Interviewer: What is the target?

Designer: YofA, a helix-turn-helix transcriptional regulator from Streptococcus, possibly just one domain of it.

Interviewer: And the site?

Designer: A largely helical surface, with hydrophobic side chains bordered by polar ones. Structures and outcomes here are computed rather than measured, with each effect inferred by comparing modelled interfaces.

Interviewer: The target sequence is MNFNDMSIFVTIYETRSINKSSKILQYAQSNLSARLKVLETELDTKLFYRKYNGLVPTKSGDLFYQFCKETSNNLEKLKKNVKPRKYPS

Our first template, a 92-residue minibinder, is DDDDSSSSSSSSSSSSRSRLLRIYRKIKRFFRKFVSELAEKAEAAEDDDEERERLIRRAERQLVRILAKYFKRMVRVERLEEEEAKKRAKKR

What do the binder replacements Tyr24Gln, Phe31Leu and Val35Phe do?

Designer: Predicted binding is stronger, so this variant becomes the template. On the first helix, Val35 meets target Asn74 and Leu78, while the larger Phe35 covers Thr71, Asn74 and Leu75. That may outweigh position 24 leaving target Phe67, though no replacement is tested alone.

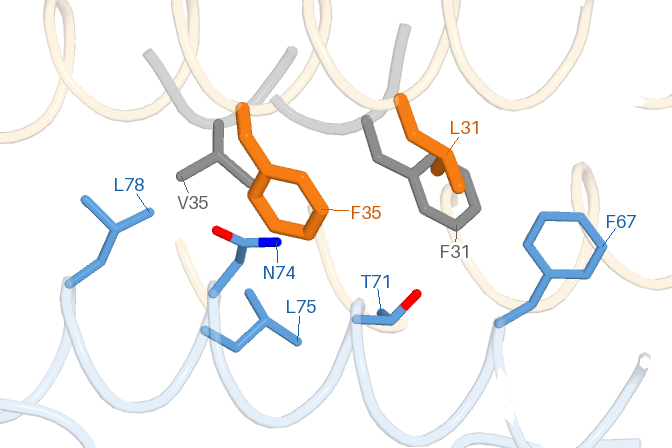
Val35Phe and Phe31Leu near target Thr71, Asn74 and Leu75, with old side chains gray, new ones orange and target residues blue. In every panel, a dashed line is a polar contact in that particular model; only those that persist from model to model count as bonds in the text.

Interviewer: What about Arg52Glu, Ala68Pro and Phe71Ile?

Designer: The variant is expected to be a weaker binder. On the second helix, Ile71 keeps the ring's hydrophobic partners but misses target Ser60. Pro68 gains target Met1, yet proline lacks a backbone NH and may strain the helix.

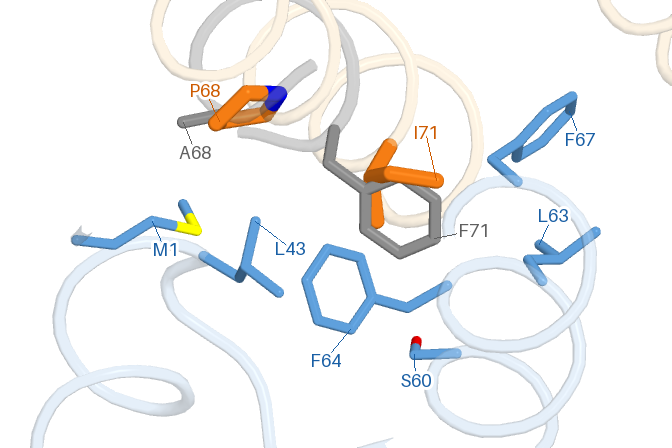
Phe71Ile and Ala68Pro among target Met1, Leu43, Ser60 and Phe64.

Interviewer: And Leu31Ala with Leu63Met?

Designer: Predicted binding is much weaker. Binder Leu63 rests against target Thr71 and Leu75, whereas methionine only grazes Thr71, and Ala31 has no lasting contact. Binder Phe35 also loses Thr71, suggesting that these side chains support one another.

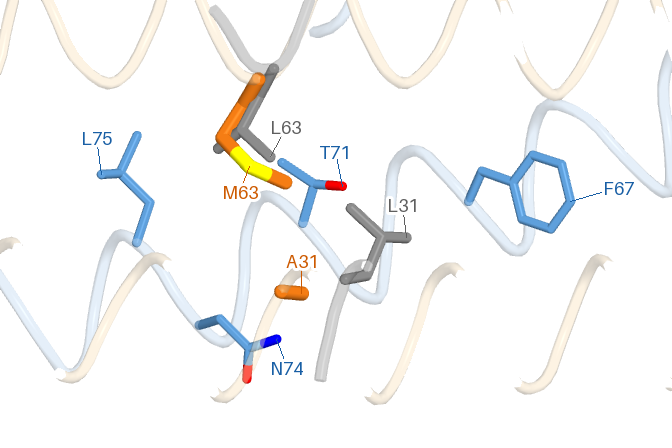
Leu63Met and Leu31Ala beside target Thr71 and Leu75.

Interviewer: How do Lys28Tyr, Asp49Glu and Leu67Ile fare?

Designer: They give stronger predicted binding and are carried forward. Tyr28 keeps lysine's contact with target Phe67 and adds Glu70. Ile67 trades target Met6 for Phe64 and Thr71, still touching Phe67. Closer packing around that aromatic ring plausibly helps.

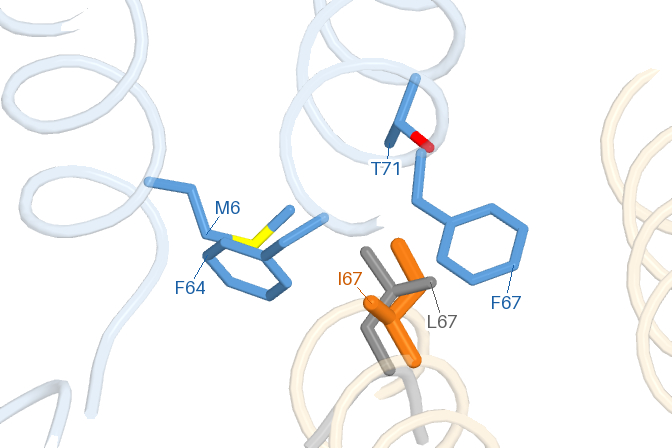
Leu67Ile among target Met6, Phe64, Phe67 and Thr71.

Interviewer: What follows from Tyr28Arg, Leu38Ala and Arg52Asn?

Designer: A much weaker binder is expected. Arg28 forms a salt bridge with target Glu70 but abandons Phe67, and an exposed charge pair may be poor compensation. Ala38 still meets target Leu78, with less surface to offer.

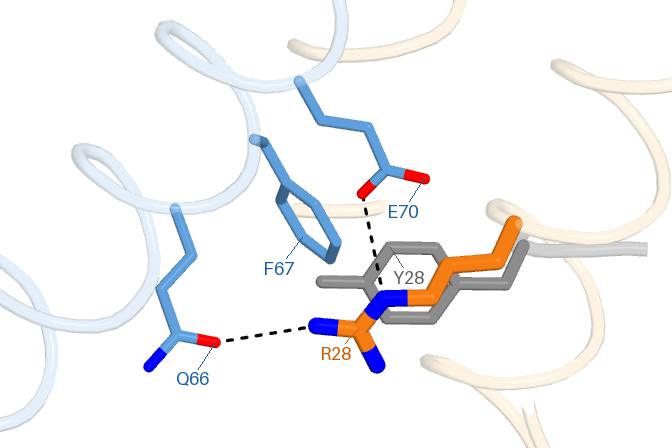
Tyr28Arg near target Gln66, Phe67 and Glu70.

Interviewer: Suppose we combine Phe71Ile, Val75Ile and Glu78Asp?

Designer: Predicted binding weakens. Ile71 gives up target Leu47 and Ser60. Ile75 picks up Ser60 and Asp78 pairs with target Lys59, but these edge contacts apparently cannot make up the difference.

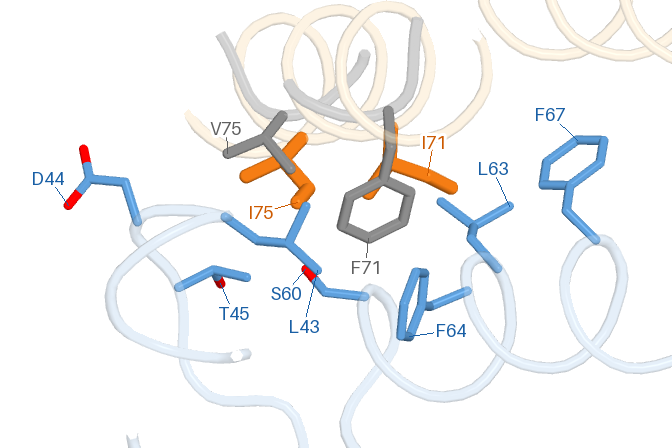
Phe71Ile and Val75Ile near target Thr45, Ser60 and Phe64.

Interviewer: And Phe35His, Glu60Pro and Arg79Gln?

Designer: That variant is expected to be a much weaker binder. The more polar His35 retains only target Leu78, losing Thr71, Asn74 and Leu75. The salt bridges from binder Glu60 to target Lys79 and binder Arg79 to target Asp44 vanish, and proline enters a helix, so several causes are possible.

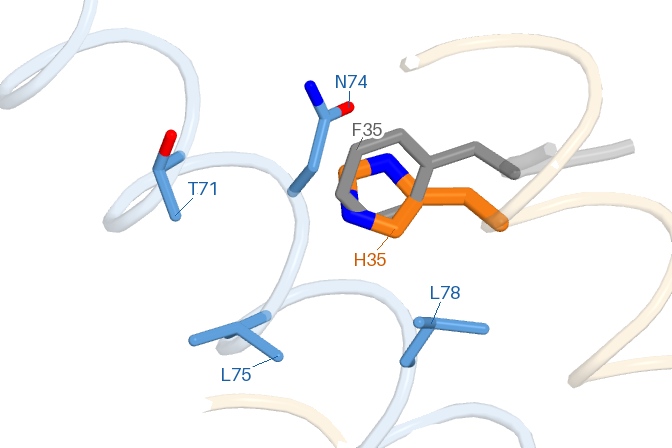
Phe35His beside target Thr71, Asn74, Leu75 and Leu78.

Interviewer: What happens with Tyr28Asn, Ile67Met and Ala68Arg?

Designer: Binding is predicted to be weaker. Met67 reaches target Met1 and Leu43, and Arg68 pairs with target Glu42. But Asn28, binder Phe71 and binder Met74 all lose target Phe67, which may matter more.

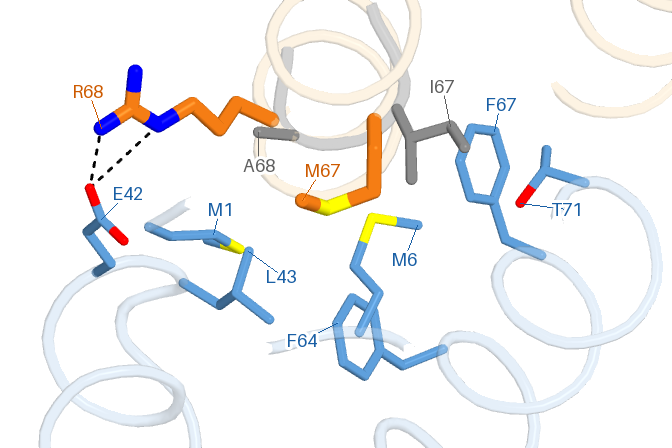
Ile67Met and Ala68Arg near target Met1, Glu42, Leu43 and Phe67.

Interviewer: What about Gln24Glu with Val64Leu?

Designer: Predicted binding is far weaker, and no reliable binding arrangement emerges. In the template, Val64 nestles against target Met1, Asn2, Phe3 and Met6, where leucine might be too long. Glu24 could also put a charge beside target Leu63. Both explanations are tentative.

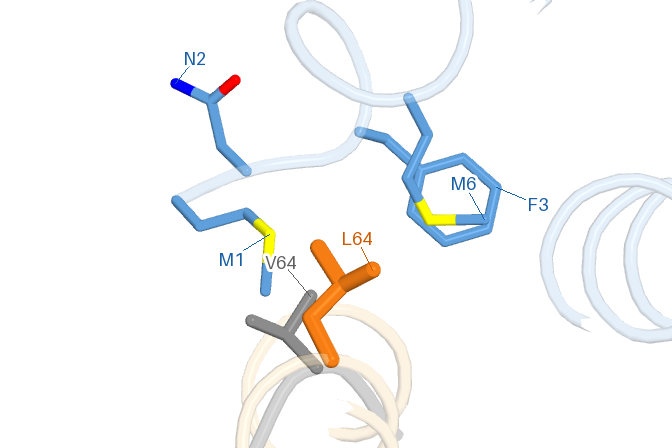
Val64Leu beside target Met1, Asn2, Phe3 and Met6.

Interviewer: And Tyr28Phe, Arg52Leu and Glu60Pro?

Designer: Again a much weaker binder is expected, and its placement is too uncertain to read contacts from. Template Glu60 touches target Phe3 and Lys79. Both variants with proline there fare badly, so helix disruption is a reasonable suspicion.

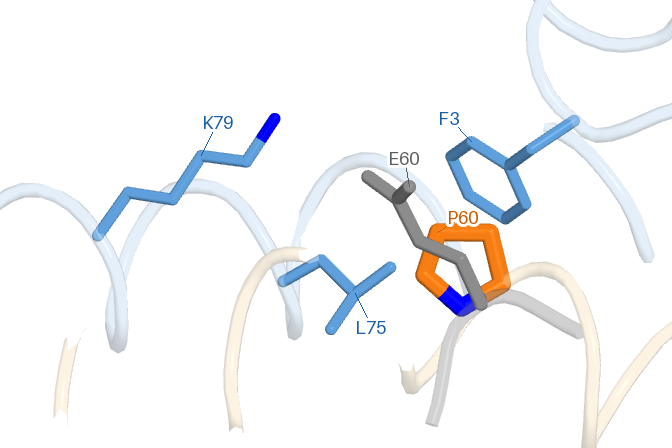
Glu60Pro near target Phe3, Leu75 and Lys79, with the variant laid onto the template's pose.

Interviewer: What do Arg52Tyr, Phe71Val and Arg79Gly do?

Designer: Predicted binding is about unchanged, so the template stays. Val71 loses target Leu47, Ser60 and Leu63, and Gly79 loses Asp44. Meanwhile Tyr52 extends from target Val82 to Lys83 and Pro84 and hydrogen-bonds to Val82's backbone, perhaps offsetting those losses.

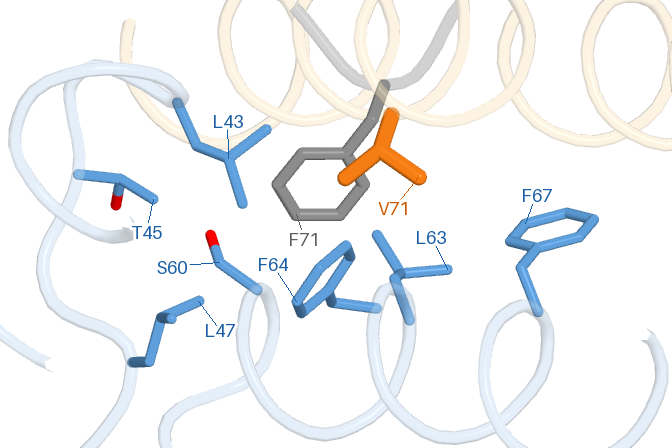
Phe71Val among target Leu43, Leu47, Ser60, Leu63 and Phe64.

Interviewer: How about Asp47Asn, Lys72Arg and Glu78Gln?

Designer: The variant is expected to bind about as well as the template, which we keep. Arg72 preserves the contact with target Leu43 and adds a hydrogen bond to Glu42's backbone, without evident benefit. The other replacements sit at or beyond the interface's edge.

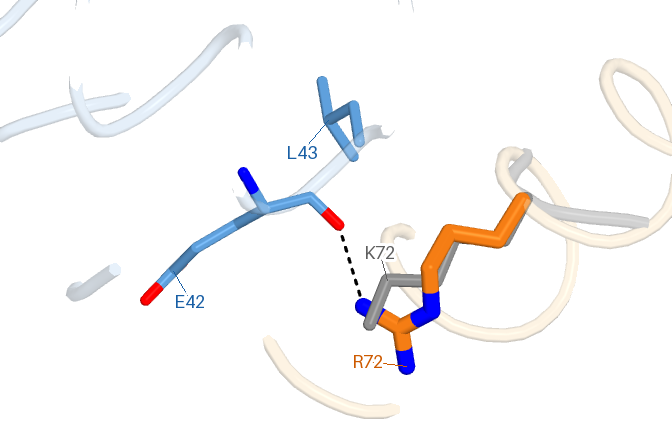
Lys72Arg beside target Glu42 and Leu43.

Interviewer: And Phe35Tyr, Glu49Asp and Lys72Ala?

Designer: Much weaker binding is predicted. Tyr35 keeps only target Asn74, so its hydroxyl may fit poorly against the patch around Leu75 and Leu78. Ala72 also loses target Leu43.

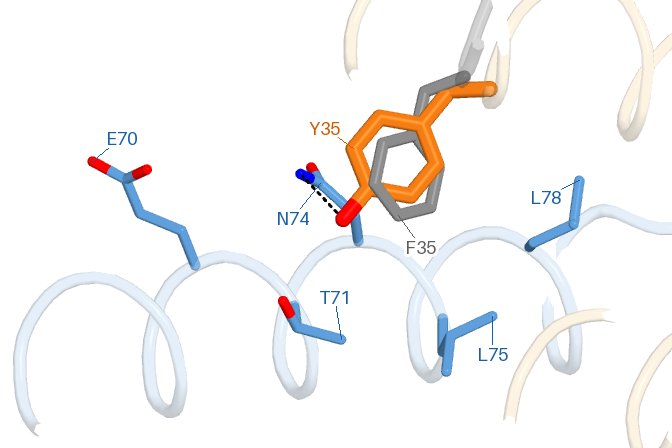
Phe35Tyr near target Thr71, Asn74, Leu75 and Leu78.

Interviewer: What comes of Arg52Val with Phe71Leu?

Designer: This is expected to be a far weaker binder. Val52 still touches target Val82, but Leu71 loses target Leu47, Ser60 and Phe67. Hydrophobicity alone seems insufficient here, although Val52 may share responsibility.

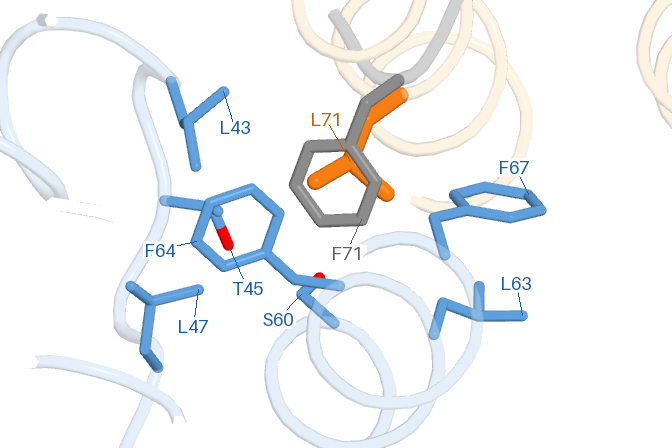
Phe71Leu among target Leu43, Leu47, Ser60 and Phe67.

Interviewer: And Glu60Lys with Phe71Met?

Designer: Predicted binding is stronger, making this the template. Flexible, unbranched Met71 keeps target Leu43, Ser60, Leu63, Phe64 and Phe67. Lys60 retains target Phe3 and adds Leu75, but turns the salt bridge with target Lys79 into a meeting of like charges. Packing may outweigh that penalty, though the contacts don't fully explain the gain.

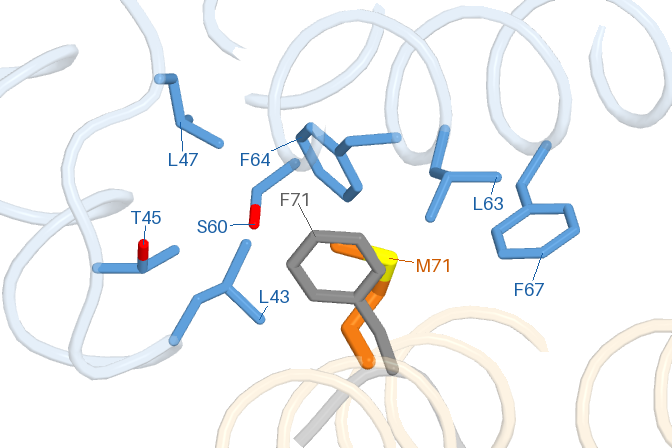
Phe71Met among target Leu43, Ser60, Leu63, Phe64 and Phe67.

Interviewer: What about Ile27Ala, Asp47Gly and Met74Ile?

Designer: A stronger binder is expected, and these are kept. Ala27 still touches target Phe67, while Ile74 leaves it but retains target Leu63. Binder Leu31 now meets Phe67 and Ile67 gains target Met6, suggesting useful repacking. Gly47, in a loop, has no lasting target contact.

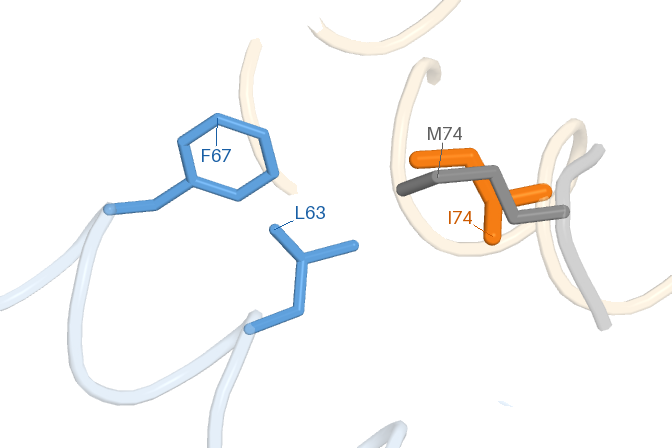
Met74Ile beside target Leu63 and Phe67.

Interviewer: Which design is best overall?

Designer: That last variant, with a confidently modelled interface and much stronger predicted binding than the start. Its sequence is DDDDSSSSSSSSSSSSRSRLLRIQRKAYRFLRKFFSELAEKAEAAEGDEEERERLIRRAKRQLVRIIAKYMKRIVRVERLEEEEAKKRAKKR

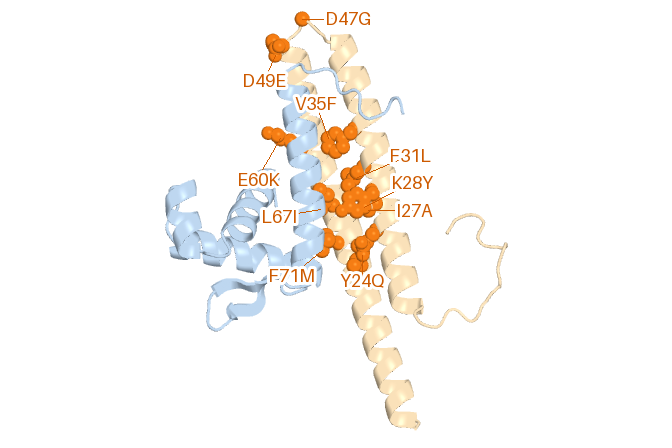
The final complex, with the target pale blue, the binder pale orange and side chains differing from the start as orange spheres.

Interviewer: So what does this target want?

Designer: The predictions favor broad hydrophobic coverage from both helices. Target Phe67 is central, surrounded by binder Ala27, Tyr28, Leu31, Ile67 and Met71. Position 71 does best with a side chain that also reaches target Ser60, Leu63 and Phe64, such as methionine or phenylalanine. Binder Phe35, Leu38 and Leu63 cover the stretch from target Thr71 to Leu78, while compact Val64 fits the target's N-terminus. At the edge, binder Arg79 pairs with target Asp44, but added salt bridges never accompany a predicted gain.

The predictions argue against proline in the second helix, histidine or tyrosine at 35, arginine or asparagine at 28, leucine at 64, and leucine or isoleucine at 71. Because the replacements come in groups, each of these preferences remains an inference.